User: The target is a putative transcriptional regulator from bacteria.

Target sequence: MPIIVRLDVMLARRKVRSIELAQAIGISETNISLLKSGKVKAIRFSTLEAICRYLQCQPGDLLEYEPEEASSERPARSETVASG

Starting antibody Fv, numbered sequentially along each chain: VH: QVQLVQSGAEVKKPGASVKVSCKASGYTFEYSQYSWVRQAPGQGIEWMGWITTLGGYPNYAQKVQGRVTMTTDRSTSTAYMDLRSLRSDDTAVYYCARDIYVELESGDYLYLKLVWGQGTTVTVSS VL: DVVMTQSPLSLPVTLGQPASISCRSSQSLDFAPGVSELNWFQQRPGQSPRRLIYKVSNRDSGVPDRFSGSGSGTDFTLKISRVEAEDVGFYYCMQTLDVPRTFGGGTKVEIK

Here is the predicted structure of the unmutated complex.
């Protein structure tokens, strides 16, 4: 969640379809889809390198840090008692 | 139906080259790839490489790197694998394969299957 | 290169009985947690290879449901719940995580 893969932005900038990228770097379309959706919890450095090479970009163009807001944290049990 | 038809059998001497063709019919999706594998007599299957149909980034197995060139011709829907400096251990049946996608009305793609050519026997005899 | 090791090399089976083939990789095949790039192929005598299973457990189009795959990380299994005569041939696992793609050595399934 706090680290987000922004593959959609770079694909749009380079006018590259996700399936074209998948075929070019040798990973499945479903794996590219996982990267685009943010449902993946990890990315291999070899995958990141292949994407950067094909799209002519830096890892920082693909990875962002979005800290969660404090108000979105799950409160402890004490908060439930206080609302009581 | 999608078919991959490969060129006919070849007999070559060591040091020669062979160029195997793989023609696709019944399929026009431009974002696909051709994979090439080979199988020596009595042996398992060995991956050789792949190339995208749009002349993208080819990828070759290390064992054949420097001796193989894979190309495509979009106008004829044909892929080629050119293997140079042939050795007796290049004797094998060579297969091409292609992933098949269906384009949905939404503009998305659905993966269906991998289709194979019939194989091309290449014999390298000293 | 990722080394794929299959066992057994030869698997005599009785019609109607289950069969199981093991495949191990020299390194993890995980693209991401819970997502492994392991495939299973069938090659009947005199025929081209046919993919049965992709991404560990997904059957390719037209593959009967008696074929199933399981596993994760480095250890994978193909099962045939009830072997039929048409299942005779060679079976190969293949990893598609890294380049070069690599196959296991194969398992010959035959009716005893």
């Amino acid at each position: 969640m706090p680290i987000i893969v922004r593959l959609d932005v770079m694909l749009a900038r380079r006018k590259v379809r996700s399936i074209e990228l998948a075929q070019a770097i040798g990973i499945s379309e479903t794996n590219i889809s996982l990267l685009k959706s943010g449902k993946v919890k990890a990315i291999r450095f070899s995958t990141l390198e292949a994407i950067c090479r094909y799209l002519q970009c830096q890892p920082g163009d693909l990875l962002e840090y979005e800290p969660e807001e404090a108000s979105s944290e799950r409160p402890a049990r004490s908060e439930t008692v206080a609302s009581g | 139906q999608v078919q991959l038809v490969q060129s006919g059998a070849e007999v070559k001497k060591p040091g020669a080259s062979v160029k195997v063709s793989c023609k696709a019919s019944g399929y026009t999706f431009e974002y696909s790839q051709y994979s090439w594998v080979r199988q020596a007599p009595g042996q398992g299957i060995e991956w050789m490489g792949w190339i995208t149909t749009l002349g993208g980034y080819p990828n070759y197995a290390q064992k054949v790197q420097g001796r193989v060139t894979m190309t495509t011709d979009r106008s004829t829907s044909t892929a080629y694998m050119d293997l140079r400096s042939l050795r007796s251990d290049d004797t094998a049946v060579y297969y091409c394969a292609r992933d098949i996608y269906v384009e949905l009305e939404s503009g998305d793609y659905l993966y269906l299957k991998l289709v194979w050519g019939q194989g091309t026997t290449v014999t390298v005899s000293s | 290169d990722v080394v794929m090791t299959q066992s057994p090399l030869s698997l005599p089976v009785t019609l109607g009985q289950p069969a199981s083939i093991s495949c191990r990789s020299s390194q993890s095949l995980d693209f991401a947690p819970g997502v492994s790039e392991l495939n299973w192929f069938q090659q009947r005598p005199g025929q081209s290879p046919r993919r049965l299973i992709y991404k560990v457990s997904n059957r390719d189009s037209g593959v009967p449901d008696r074929f199933s795959g399981s596993g994760s990380g480095t250890d994978f299994t193909l099962k045939i719940s009830r072997v039929e005569a048409e299942d005779v041939g060679f079976y190969y696992c293949m990893q598609t995580l890294d380049v070069p793609r690599t196959f296991g050595g194969g398992t010959k399934v035959e009716i005893k």

All structures and binding changes here are computed predictions, unconfirmed by measurement.

The first trial puts phenylalanine in place of heavy Tyr109 and glutamate in place of heavy Tyr111. What happens?

Reply: The variant ranks far below the starting design, which remains the parent. Heavy Tyr109 originally lies against target Arg17 and Ile19 and hydrogen-bonds to that arginine, while heavy Tyr111 has no stable contact. Phenylalanine lacks the bonding hydroxyl, but the variant cannot be placed reliably on the target, and either mutation could be responsible.

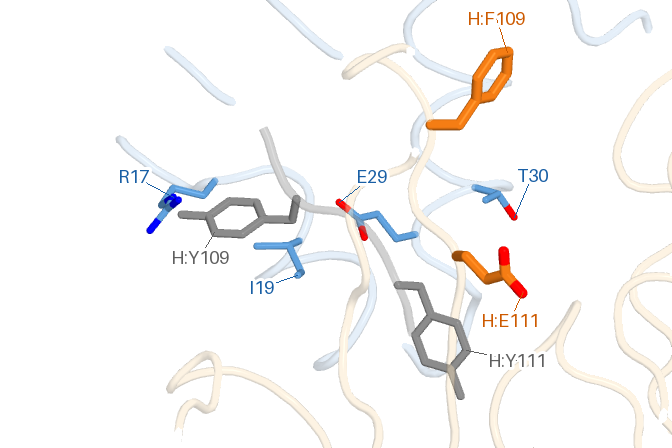
Heavy Phe109 and Glu111 overlaid on the parent's pose near target Arg17, Ile19 and Glu29, with old side chains gray, new ones orange and target residues blue. Throughout, dashed lines are the polar contacts of just the one model drawn; the description keeps to bonds found in a majority of the models.

User: What about aspartate in place of heavy Gly107, with lysine in place of light Arg101?

Reply: This pair scores below the parent. Heavy Gly107 only grazes target Arg17, whereas light Arg101 hydrogen-bonds to the backbone of target Gly26. The shorter lysine might miss that bond, or the heavy loop might need glycine's flexibility; the new pose is too uncertain to tell.

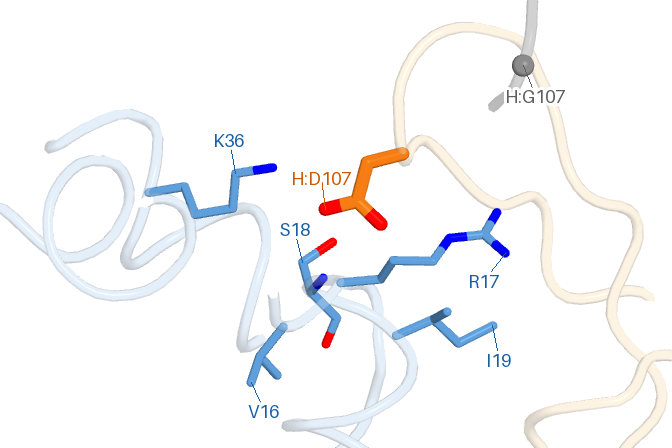
Aspartate in place of heavy Gly107, overlaid on the parent's pose near target Arg17 and Ile19.

User: And arginine in place of heavy Gln33?

Reply: By the model, this design is more likely to bind, and it becomes the parent. The glutamine hardly reaches target Gln23, but arginine rests against it and makes hydrogen bonds involving the backbones of both residues. Nearby, heavy Trp50 gains a bond to the backbone of target Ala24, and heavy Tyr57 settles against that alanine. The longer side chain seems to help seat the heavy chain on this helix.

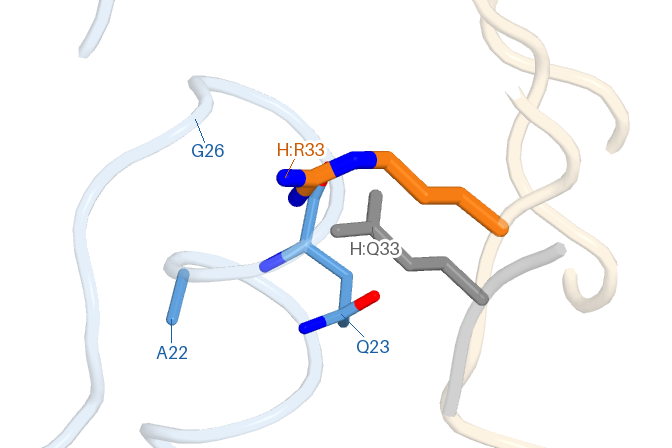
Arginine in place of heavy Gln33, beside target Ala22, Gln23 and Gly26.

User: How does lysine in place of heavy Gly55 fare, together with glycine in place of light Ala32?

Reply: It ranks higher, and both mutations carry forward. Where heavy Gly55 has no lasting contact, lysine lies along target Glu20 and forms a salt bridge. Light position 32 gives up most of its contact with target Val40, and target Arg17 loses a backbone bond from heavy Gly107 and packing from heavy Tyr109. The new charge pair plausibly outweighs these losses, though neither mutation is tested alone.

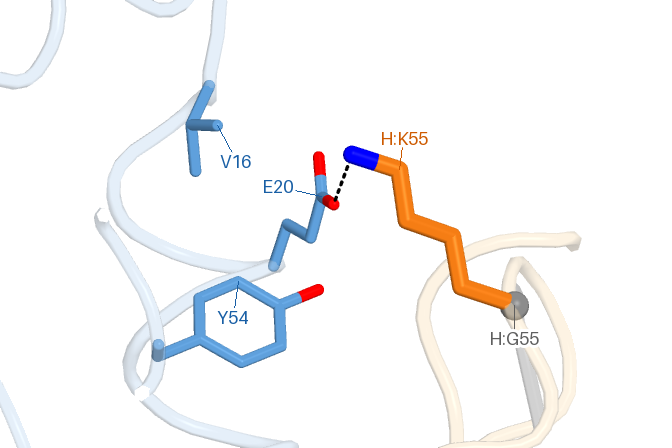
Lysine in place of heavy Gly55, with target Val16, Glu20 and Tyr54.

User: Next is valine in place of heavy Leu54 and aspartate in place of heavy Tyr109.

Reply: That scores far below the parent. Heavy Leu54 leans on target Glu20, and heavy Tyr109 now touches target Ile19 and Glu29, hydrogen-bonding to the latter. No dependable pose emerges for the variant. Aspartate would remove the ring and bring a negative charge near that glutamate, a possible cause, although the shorter valine may also contribute.

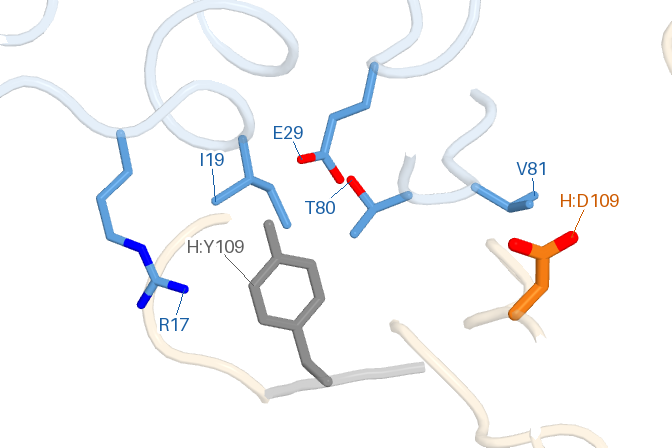
Aspartate in place of heavy Tyr109, overlaid on the parent's pose near target Arg17, Ile19 and Glu29.

User: What comes of phenylalanine in place of heavy Tyr31 and proline in place of heavy Asp99?

Reply: The ranking is about level, so the parent stays. Phenylalanine covers target Arg17, Ile19 and Glu20 as tyrosine does, suggesting the hydroxyl is dispensable. Heavy position 99 just brushes target Gln23 either way. A few contacts lapse at little apparent cost, including the bond from heavy Tyr109 to target Glu29.

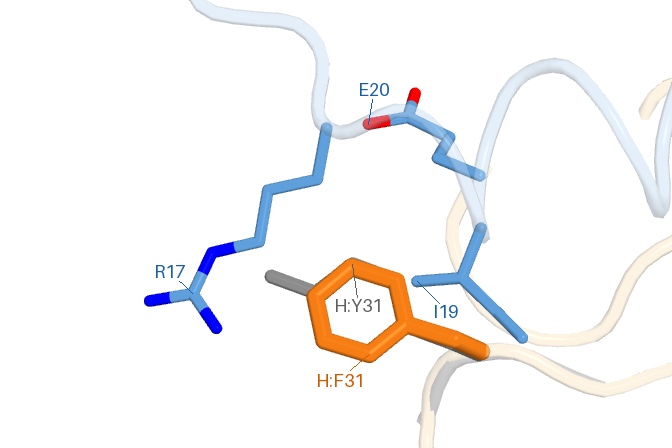
Phenylalanine in place of heavy Tyr31, beside target Arg17, Ile19 and Glu20.

User: Suppose there is threonine in place of heavy Tyr31 and proline in place of heavy Tyr57?

Reply: The model makes that design much less likely to bind. It removes the rings of heavy Tyr31, over target Arg17, Ile19 and Glu20, and heavy Tyr57, against target Ala24 and Tyr54. Proline could also distort its loop. Without a trustworthy new pose, the cause is unresolved by this trial.

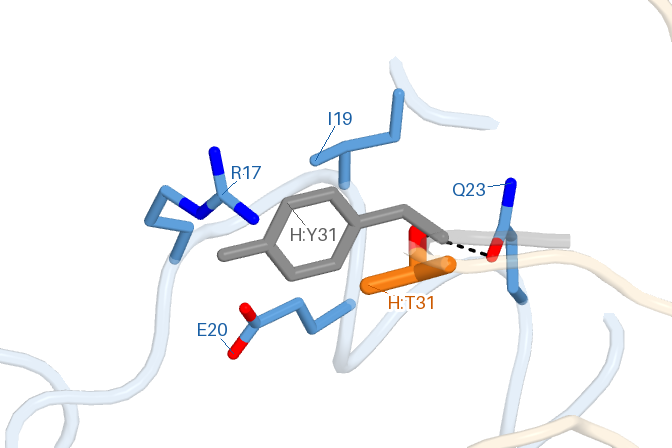
Threonine in place of heavy Tyr31, with target Arg17, Ile19, Glu20 and Gln23.

User: How about isoleucine in place of heavy Thr52 and asparagine in place of light Asp98?

Reply: This also ranks far lower. In the parent, heavy Thr52 fits against target Gln23 and Ala24, and light Asp98 forms a salt bridge with target Arg44. Isoleucine may crowd the helix, and neutral asparagine cannot keep the charge pair. Both explanations are inferences, since the variant's placement is uncertain.

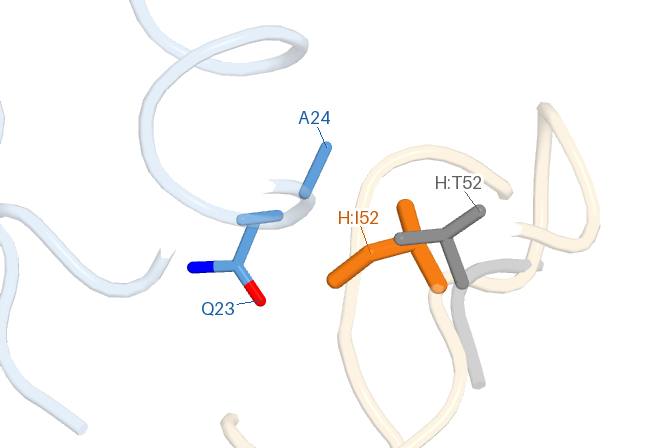
Isoleucine in place of heavy Thr52, overlaid on the parent's pose beside target Gln23 and Ala24.

User: What does glycine in place of light Phe31 do, with glutamate in place of light Asp98?

Reply: The pair scores below the parent. Light Phe31 sits in a largely hydrophobic patch of target Ile27, Asn31, Leu34, Leu35 and Val40; glycine offers only a backbone hydrogen bond to that asparagine. Light Pro33 takes over from light Val35 against target Leu34, and light Lys55 loses its bond to target Asn31. Because glutamate keeps the salt bridge with target Arg44, the missing ring is the likelier cause.

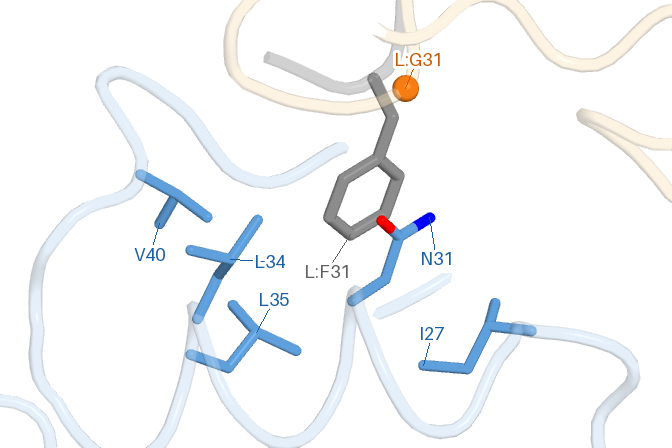
Glycine in place of light Phe31, with target Ile27, Asn31, Leu34, Leu35 and Val40.

User: And alanine in place of light Pro33, plus isoleucine in place of light Leu97?

Reply: This one scores above the parent and replaces it. Proline only skims target Lys39 and Val40, whereas alanine rests on target Leu34, a suitable hydrophobic partner for its methyl group. Isoleucine lies against target Arg44 as leucine does, and light Asp98 now packs against that arginine too. A closer fit of either loop could explain the gain.

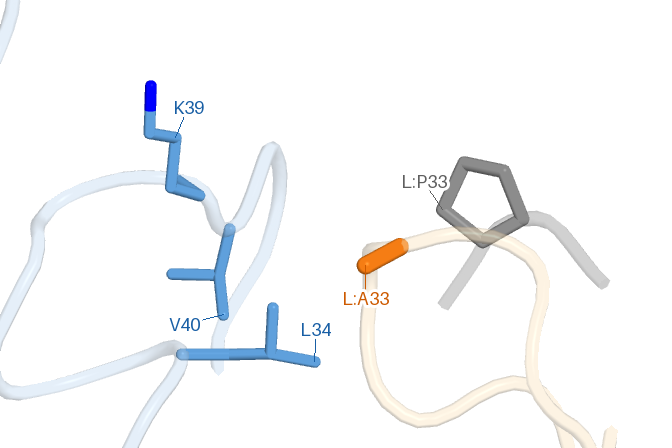
Alanine in place of light Pro33, near target Leu34, Lys39 and Val40.

User: What follows from asparagine in place of heavy Arg33 and aspartate in place of light Ser28?

Reply: Binding becomes less likely, by the model. Asparagine keeps the same kinds of contact with target Gln23, and light position 28 stays at the fringe of target Arg44, so the mutated sites do not explain the drop. Elsewhere the changes are mixed: heavy Trp50 gains a bond to the backbone of target Gln23, heavy Thr52 loses its packing there, and heavy Tyr109 trades target Glu29 for Arg17.

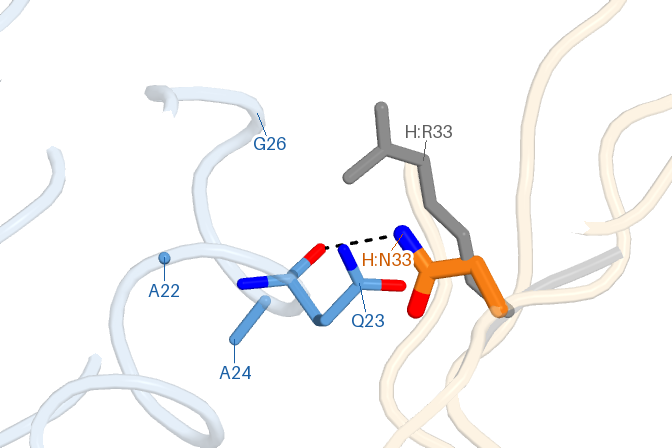
Asparagine in place of heavy Arg33, beside target Gln23, Ala24 and Gly26.

User: Now consider serine in place of heavy Thr53 and isoleucine in place of light Val99.

Reply: The variant roughly ties with the parent and is not kept. Heavy position 53 has no consistent target contact with either residue, and light position 99 remains marginal to target Ile25. These conservative mutations appear too peripheral to matter, even though some heavy-chain packing on target Glu20 and Gln23 slips.

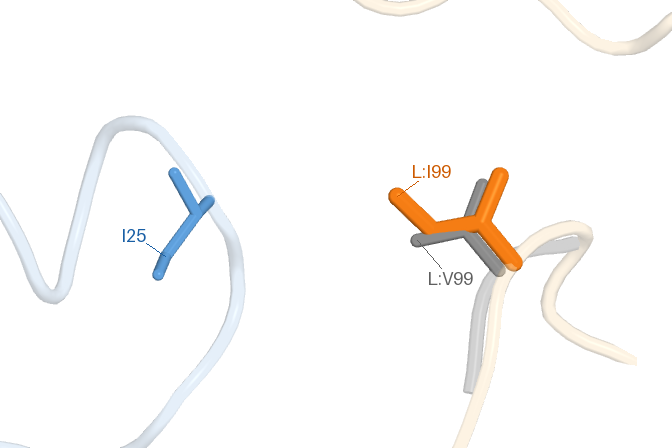
Isoleucine in place of light Val99, near target Ile25.

User: What about tyrosine in place of heavy Leu54 and aspartate in place of heavy Leu114?

Reply: Again the rank hardly moves, and the parent stands. Tyrosine meets target Glu20 as leucine does, while heavy position 114 makes no regular contact before or after. Heavy Tyr109 gains a bond to target Arg17, perhaps offsetting lost packing by heavy Arg33 on target Gln23 and heavy Tyr101 on target Ile19.

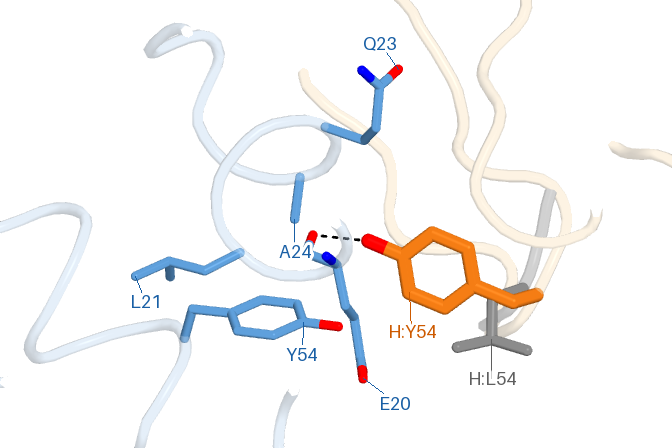
Tyrosine in place of heavy Leu54, with target Glu20, Gln23 and Ala24.

User: How does arginine in place of heavy Tyr109 do by itself?

Reply: It scores about even with the parent, so tyrosine stays. Arginine preserves the contact with target Ile19 and replaces the hydrogen bond to target Glu29 with a salt bridge, while heavy Phe29 loses its hold on that isoleucine. A ring seems unnecessary at position 109, yet the charge pair brings no net gain.

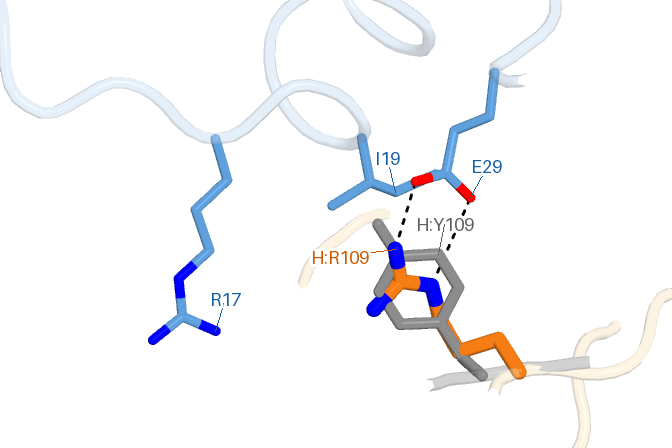
Arginine in place of heavy Tyr109, near target Arg17, Ile19 and Glu29.

User: And tyrosine in place of heavy Phe29?

Reply: By the model, it is about as likely to bind, and the parent is retained. Phenylalanine rests on target Ile19, which the more polar tyrosine scarcely reaches, and heavy Tyr109 loses its bond to target Glu29. Neither contact looks decisive.

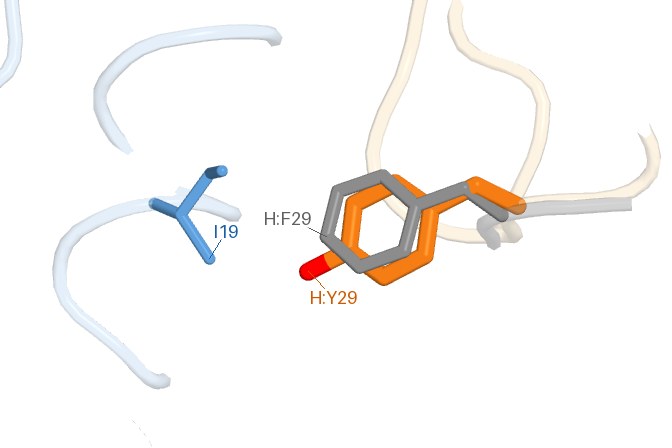
Tyrosine in place of heavy Phe29, beside target Ile19.

User: What if glutamate in place of heavy Tyr31 accompanies arginine in place of heavy Tyr109?

Reply: The ranking is essentially unchanged, and neither is adopted. Glutamate keeps contact with target Arg17 and Ile19, loses target Glu20, and adds a salt bridge to that arginine. Heavy Arg109 again pairs with target Glu29 but also comes close to the positive target Arg17. Attraction and repulsion may roughly cancel.

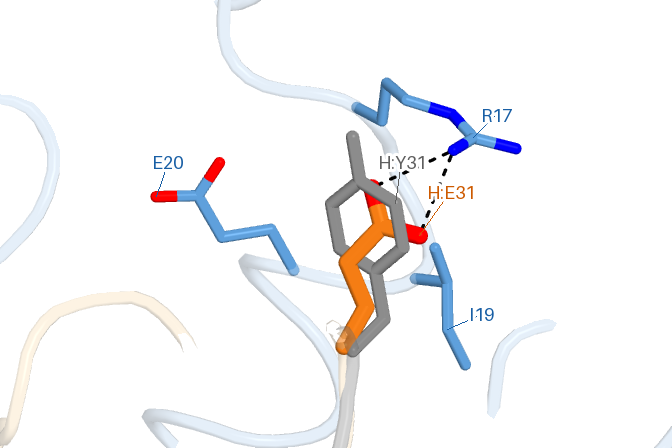
Glutamate in place of heavy Tyr31, with target Arg17, Ile19 and Glu20.

User: What happens with serine in place of heavy Phe29 and threonine in place of heavy Tyr31?

Reply: The design ranks alongside the parent, which stays. Serine gives up target Ile19, while threonine still touches target Ile19 and Glu20 but no longer Arg17. Heavy Tyr109 shifts its hydrogen bond from target Glu29 to Arg17. Both replaced rings therefore seem dispensable. This points to proline at heavy position 57 as the likelier problem in the earlier threonine trial, although the parents differ.

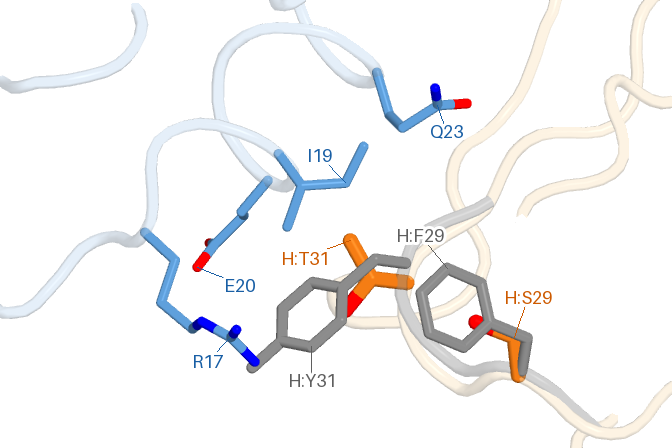
Serine in place of heavy Phe29 and threonine in place of heavy Tyr31, near target Arg17, Ile19 and Glu20.

User: And glutamine in place of heavy Arg33, with leucine in place of light Ile97?

Reply: Restoring these starting residues ranks lower than the parent. Glutamine keeps a hydrogen bond to the backbone of target Gln23 but loses the packing and the bond from its own backbone. Leucine still meets target Arg44, though light Asp98 stops packing there. The drop fits the earlier gain from arginine alone, but leucine may share in it.

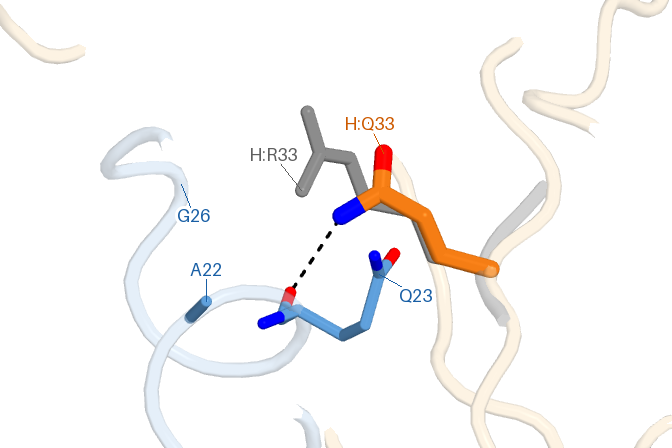
Glutamine in place of heavy Arg33, beside target Ala22, Gln23 and Gly26.

User: Which design is best overall?

Reply: It is the current parent, carrying heavy Arg33 and Lys55 with light Gly32, Ala33 and Ile97. It ranks far above the start, and its interface is predicted with moderate confidence.

Its sequence: VH: QVQLVQSGAEVKKPGASVKVSCKASGYTFEYSRYSWVRQAPGQGIEWMGWITTLKGYPNYAQKVQGRVTMTTDRSTSTAYMDLRSLRSDDTAVYYCARDIYVELESGDYLYLKLVWGQGTTVTVSS VL: DVVMTQSPLSLPVTLGQPASISCRSSQSLDFGAGVSELNWFQQRPGQSPRRLIYKVSNRDSGVPDRFSGSGSGTDFTLKISRVEAEDVGFYYCMQTIDVPRTFGGGTKVEIK

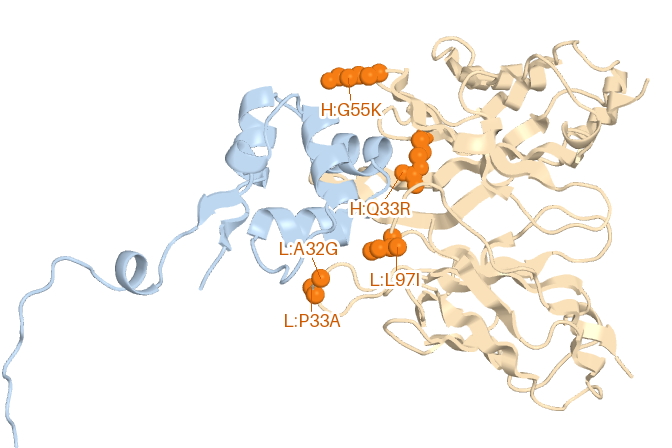
The whole final complex, with the target pale blue, the binder pale orange and side chains that differ from the start as orange spheres.

User: What does this target want from a binder?

Reply: The predictions favor a heavy chain fitted closely to the target helix spanning Ile19 to Ile25. Arginine at heavy position 33, against target Gln23, has the clearest support. A positive lysine at heavy 55 suits target Glu20, though its gain comes in a pair of mutations. Heavy Trp50, Tyr57, Tyr101 and the small Thr52 line the same helix. At heavy 109, tyrosine or arginine can both touch target Ile19 and bond to target Glu29, while heavy 29 and 31 tolerate smaller side chains.

On the light chain, the favored design has an aromatic ring at position 31 in the patch around target Leu35, alanine at 33 against target Leu34, and isoleucine at 97 with an acid at 98 against target Arg44. Light Arg101 bonds to the backbone of target Gly26.

The predictions argue against removing the light Phe31 ring or shortening heavy Arg33. With less certainty, because each comes with another mutation and no reliable pose, they also discourage proline at heavy 57, extra bulk at heavy 52, acids at heavy 107, 109 or 111, a neutral residue at light 98 and lysine at light 101.